Scientist: The target is a bacterial DksA/TraR C4-type zinc finger protein: MQVSILTSDNNMFDKFKDNLLRQQDQVEAKIASIDLEESSIDDSIPESSELGTASWQEDVRTSRQAVKGELLRLSKQIKNSISKMNSGTYGKCEKCKKQIELSRLTLLPTATLCIACM

The starting design is a 94-residue minibinder: MSKASDEEVEEFLDELDEFAEEKNDERRLKKIKKKIKKMKNSPYAKYFKLIGDYFRYHQLIGGFIYSPEFAKALKEVVKEARAAIKENKKKKNQ

Here is the predicted structure of the unmutated complex.
């Protein structure tokens, strides 16, 4: 038994999985929202109308792309965690193979390493 | 060379304990995030990185970070960091 609360028969395991699925949906919605805002900025802010305005547009666009990149990476991490839940390996530290701390998984469900191995 | 003393780290750990126990605001969170970056060259930086990872995850998903679960996880990392400092003080000579 890997972790008594993370087995497929455990009610807590089902809640962890449900939460990850909801968080995946939230992350995908945020990615879509960034794409929509990116299009709106191009339409609603005149290019080159002011020198400072043009610089502001580039700063906003760059910041949004950086956040989108982080969300895409997070989406992949959530998918990997769900895959591990389906295969029965969720919650094992990838370095030492020991159980990752429950409190760590509660706040960072995509964690792949325990505190000691970080 | 090394800039973050054990005393500076211990003071920051006290601040994190207070953050975990109190209802806090965005100003305090900003201050803590800034101190985590300042501590990147500390021998204890990995503990502060762990805390930073918790903050970033919840920021990205739009979650609320002032929860009993967050407070518990934060206290666990602080406890581990204090134990590491205590072990290093036993090994440190004058």
């Amino acid at each position: 038994m890997q972790v008594s609360i993370l087995t497929s028969d455990n009610n807590m395991f089902d809640k962890f999985k449900d939460n990850l699925l909801r968080q995946q949906d939230q992350v995908e919605a945020k990615i879509a929202s960034i794409d929509l805002e990116e299009s709106s900025i191009d339409d609603s802010i005149p290019e080159s109308s002011e020198l400072g305005t043009a610089s502001w547009q580039e700063d906003v666009r760059t910041s949004r792309q950086a956040v989108k990149g982080e969300l895409l990476r997070l989406s992949k991490q959530i998918k990997n965690s769900i895959s591990k839940m389906n295969s029965g390996t969720y919650g094992k530290c990838e370095k030492c193979k020991k159980q990752i701390e429950l409190s760590r998984l509660t706040l960072l469900p995509t964690a792949t390493l325990c505190i000691a191995c970080m | 060379m090394s800039k973050a003393s054990d005393e500076e780290v211990e003071e920051f750990l006290d601040e994190l304990d207070e953050f975990a126990e109190e209802k806090n605001d965005e100003r305090r969170l900003k201050k803590i995030k800034k101190k985590i970056k300042k501590m990147k060259n500390s021998p204890y930086a990995k503990y502060f990185k762990l805390i930073g990872d918790y903050f970033r995850y919840h920021q990205l998903i739009g979650g609320f970070i002032y929860s009993p679960e967050f407070a518990k996880a934060l206290k666990e990392v602080v406890k581990e960091a204090r134990a590491a400092i205590k072990e290093n003080k036993k090994k440190k000579n004058q």

Where do they meet?

Colleague: Binder helix 3 runs along the target's Q23, E70, L71 and L74 and the stretch from R104 to M118, while helix 4 covers S103, T106 and L107. Structures and binding changes alike are computed by a prediction model, not measured. Each step edits the incumbent, the best binder so far.

Scientist: Can L60E/A73W out-bind the starting design?

Colleague: No, it is predicted to fall short. Binder L60 packs against target E70, L71 and L74; glutamate loses that packing and puts a negative charge beside E70. W73 keeps alanine's contacts with target S103 and L107. Repulsion is a plausible cause, though neither edit is isolated.

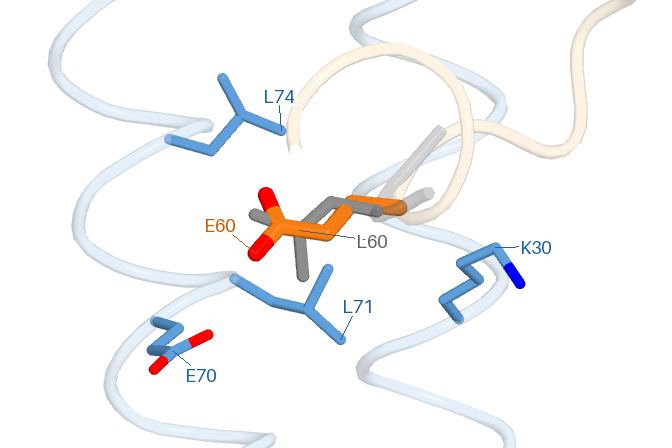
L60E near target E70, L71 and L74, with the old side chain gray, the new one orange and target residues blue. The close-ups each come from a single predicted structure, whose polar contacts are dashed; the text goes by what most predictions agree on, which may be fewer bonds.

Scientist: Does predicted binding go down after D53S?

Colleague: No, it stays level. Aspartate and serine both only graze target L108, so this helix 3 charge seems dispensable.

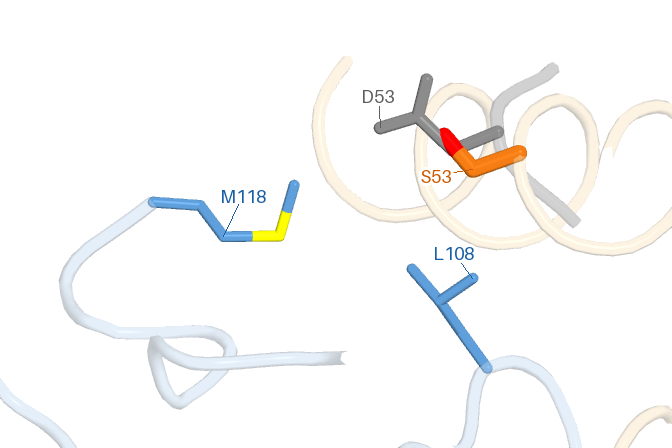
D53S beside target L108 and M118.

Scientist: What is predicted for Y47H/E69D/E76K/V77I?

Colleague: Decline. Binder position 47 leaves target I115, the shorter D69 only brushes T106, and K76 loses glutamate's hydrogen bond to S103. Position 77 loses a faint touch on I115. Any of these could contribute.

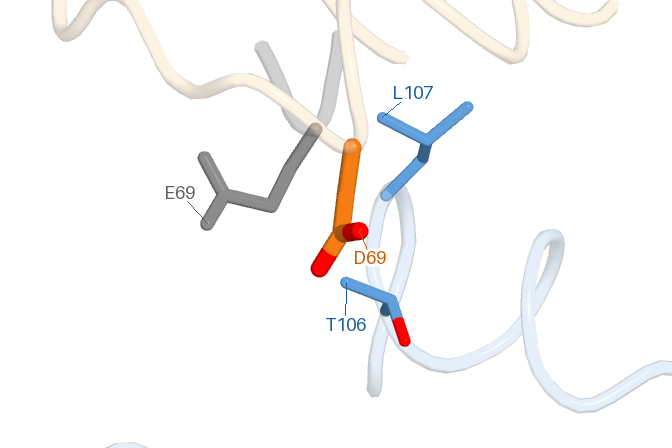
E69D beside target T106 and L107.

Scientist: Quick check on Y57F/G62P/A73G/E76A: predicted gain, loss or wash?

Colleague: A large loss, with no reliable pose. In the incumbent, Y57 hydrogen-bonds to target Q23 and packs against L74, L108 and P109. Phenylalanine lacks the hydroxyl, A76 cannot make the S103 bond, and proline and glycine can destabilize helices. The blame cannot be divided.

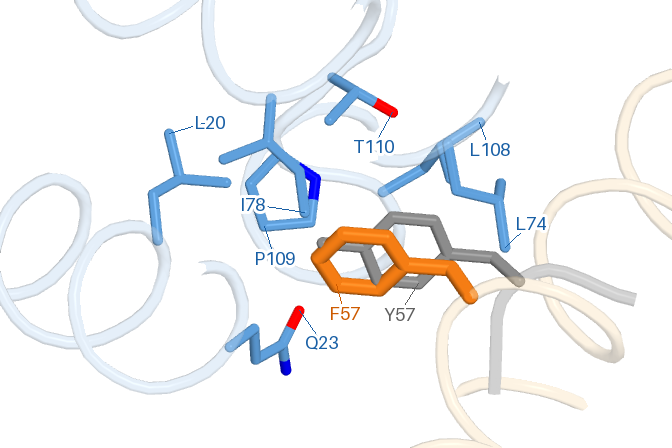
Y57F among target Q23, L74, L108 and P109.

Scientist: Is K46E/K49F/Y54L/Y57N expected to beat the incumbent?

Colleague: No, it falls far short, again without a trustworthy pose. The edits remove the rings resting on target L107 and P109, and reverse the charge of binder K46, which hydrogen-bonds to target A116's backbone. Glutamate cannot donate that bond, but this is only one possible cause.

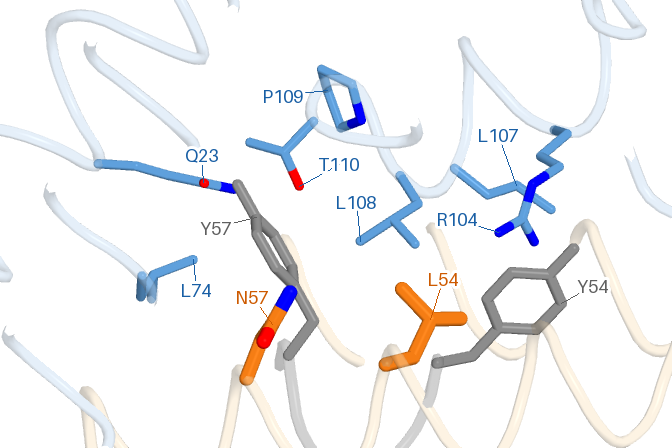
Y57N and Y54L near target Q23, L107, L108 and P109.

Scientist: Does F64I/A73G weaken predicted binding?

Colleague: No, it holds steady. Binder loop position 64 stays clear of the target. Glycine at 73 gives up packing on target S103 and only skims L107, so alanine's methyl group appears inessential.

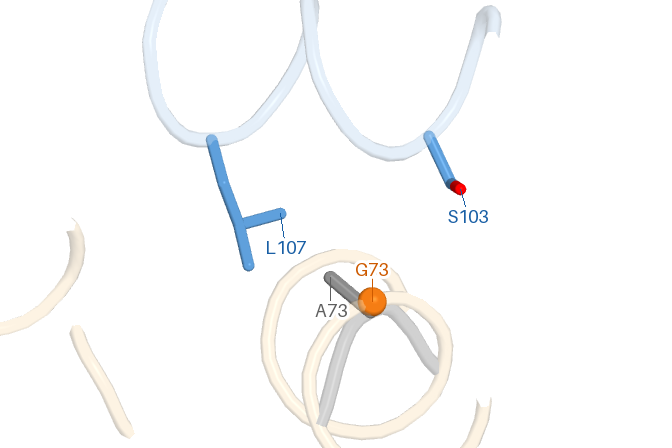
A73G beside target S103 and L107.

Scientist: A verdict on the modelled effect of Y54F/I61V?

Colleague: None. F54 still lies on target L107, suggesting the ring matters more than the hydroxyl, and V61 still reaches Q23. Binder E69 gains a salt bridge to target K15 without net benefit.

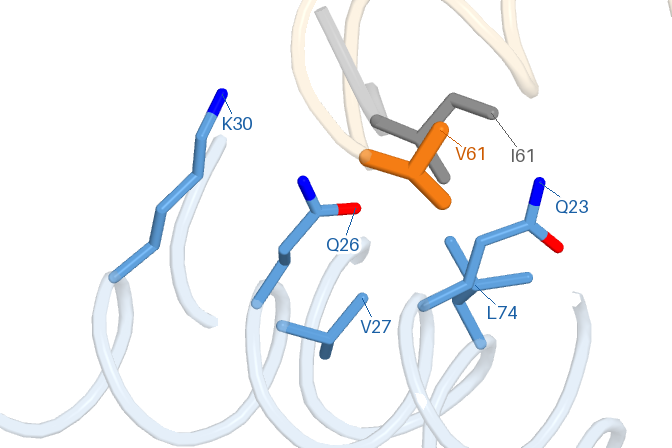
I61V near target Q23, Q26 and V27.

Scientist: Y47S/L60K/E69K/E76L: gain, loss or wash?

Colleague: A large predicted loss. S47 leaves target I115, K69 only grazes T106, and L76 cannot hydrogen-bond to S103. K60 keeps L74 but sits near the target's like-charged R73, and binder R56 loses its salt bridge to E70. New packing of binder K49 on M118 does not compensate. Both charges tried at 60 thus meet a like charge, though always alongside other edits.

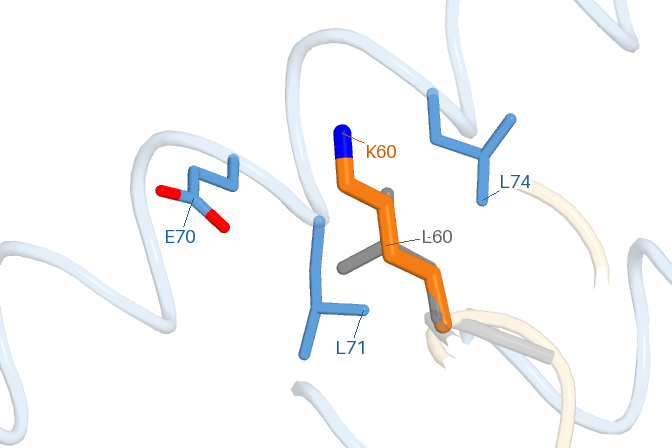
L60K beside target E70, L71 and L74.

Scientist: Can A73D outdo the incumbent?

Colleague: No, it is predicted to bind less well. Aspartate keeps target L107 but loses S103. Since glycine also loses S103 without evident harm, the likelier cost is a charge pressed against leucine.

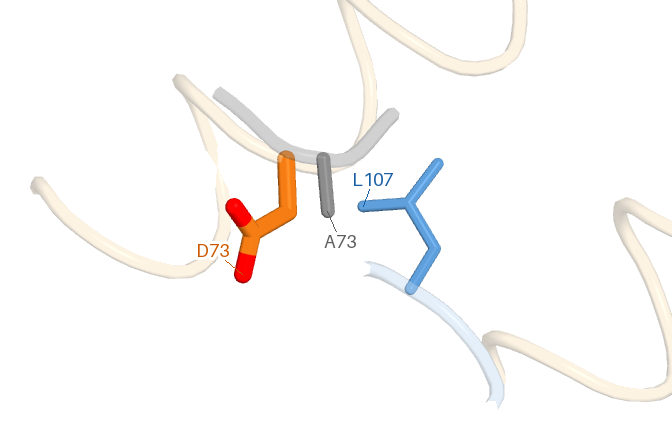
A73D beside target L107, with the old binder laid onto the new pose.

Scientist: Is computed binding lower with D53M?

Colleague: No, it is about the same. Methionine turns a glancing touch on target L108 into real packing, yet the extra contact brings no clear gain.

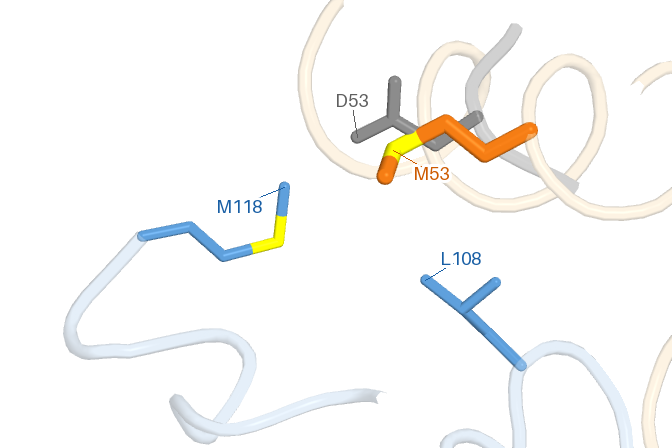
D53M beside target L108 and M118.

Scientist: Sum up the prediction for E22K/Y57S.

Colleague: Improvement, and it becomes the incumbent. Binder loop position 22 has no steady target contact before or after. Serine surrenders all of Y57's contacts, and binder L60 leaves target L71 and L74, while I61 gains V27 and E76 packs on S103. Removing the ring may let the helices settle differently, but the contacts do not clearly explain the gain, and E22K may contribute.

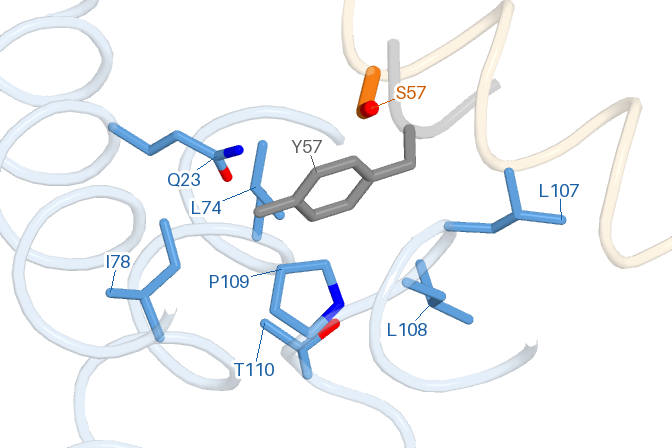
Y57S among target Q23, L74, L108 and P109.

Scientist: Gain, loss or wash for I61L?

Colleague: A predicted wash, so isoleucine stays. Leucine keeps target Q23, Q26 and V27 and adds K30 and L74, while binder L60 regains L71. Either aliphatic shape seems to suit this patch.

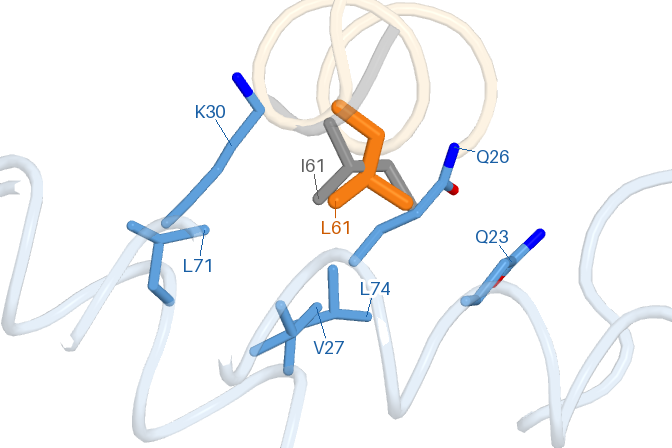
I61L against target Q23, Q26, V27, K30 and L74.

Scientist: Could R56K/I61V/E69L/E80Q bind better than the incumbent?

Colleague: No, the prediction is far worse, with no dependable pose. Binder R56 forms the salt bridge to target E70, which the shorter lysine may hold less well. Valine trims the side chain lying on Q23, Q26 and V27, though it is tolerated earlier, with Y57 present. Binder E69 and E80 have only marginal contacts to lose.

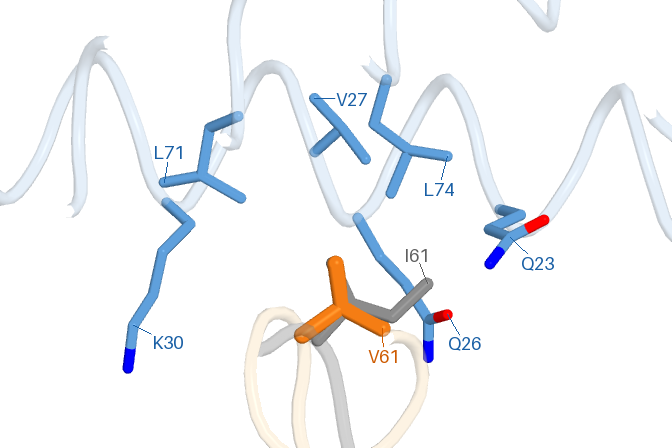
I61V near target Q23, Q26, V27 and L74.

Scientist: Does predicted binding drop with K46I/R56N?

Colleague: Yes, sharply, and the pose is uncertain. In the incumbent, K46 hydrogen-bonds to target I115's backbone and packs on I115 and M118. Isoleucine cannot make that bond, and asparagine cannot form a salt bridge with E70. Either loss could be responsible.

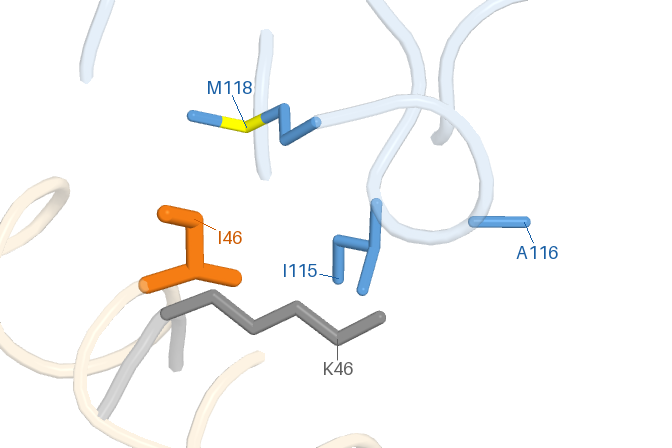
K46I near target I115, A116 and M118.

Scientist: And the predicted consequence of S57K?

Colleague: Improvement, so it is carried forward. Serine makes no lasting contact, whereas lysine packs along target Q23 and hydrogen-bonds to L107's backbone. This edit stands alone, and the gain probably comes from a slender chain long enough to deliver its amine to that backbone.

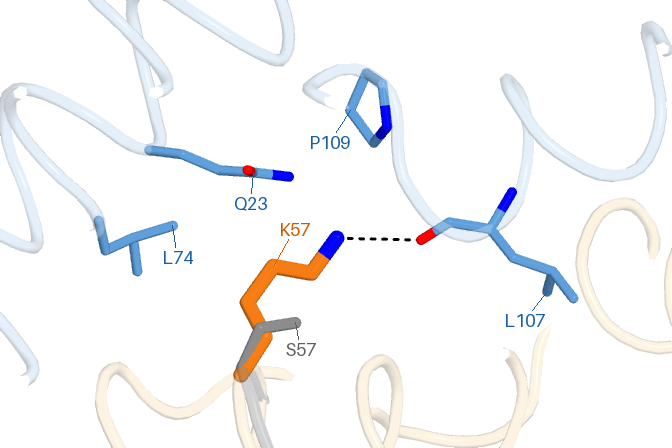
S57K near target Q23, L74, L107 and P109.

Scientist: Quick check on K46R/L50M/Y54F/F70E: gain, loss or wash?

Colleague: A predicted gain, and all are kept. R46 hydrogen-bonds to the backbone of target A116 as well as I115, plausibly because arginine offers more donors. M50 keeps R104 and trades L107 and L108 for I115. F54 stays on L107, binder position 70 largely withdraws from it, and binder K49 gains M118. No edit can claim the credit alone.

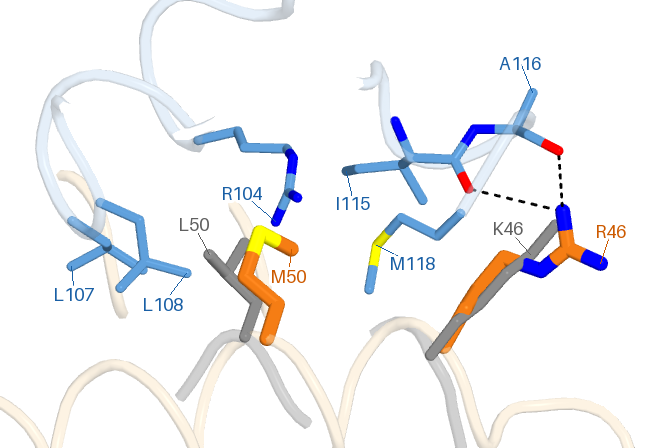
K46R and L50M near target R104, I115, A116 and M118.

Scientist: Which design is best overall?

Colleague: That one, carrying E22K/K46R/L50M/Y54F/Y57K/F70E. It has a confidently modelled interface and is predicted to bind far better than the start: MSKASDEEVEEFLDELDEFAEKKNDERRLKKIKKKIKKMKNSPYARYFKMIGDFFRKHQLIGGFIYSPEEAKALKEVVKEARAAIKENKKKKNQ

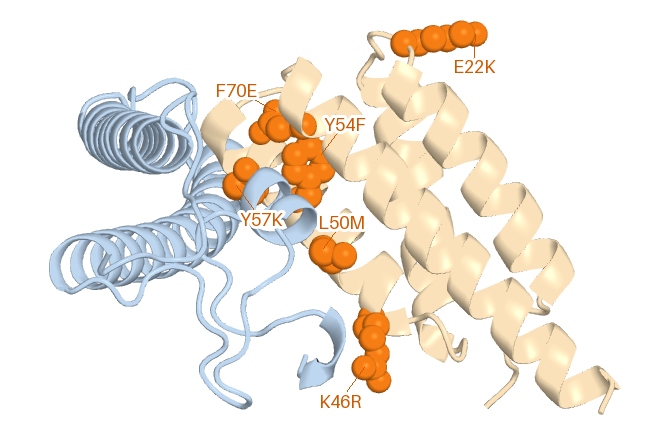
The final complex, with the target pale blue, the binder pale orange and side chains differing from the start as orange spheres.

Scientist: So what does this target want from a binder?

Colleague: The predictions favor an interface carried by helix 3, with long, positive side chains at binder 46, 56 and 57. These reach the target's I115 and A116 backbone, E70, and L107 backbone, respectively. The case for lysine over serine at 57 is the cleanest, since the others rest on combined edits.

Around those, the predictions favor rings at binder 47 and 54, against target I115 and L107, and nonpolar chains at 50, 60 and 61, against R104, E70 and the Q23 to V27 patch. Position 53 is permissive, and extra packing there or at 61 adds little. Avoid aspartate at 73, where a small neutral residue suffices, and be wary of either charge at 60, or of replacing R56 or E76.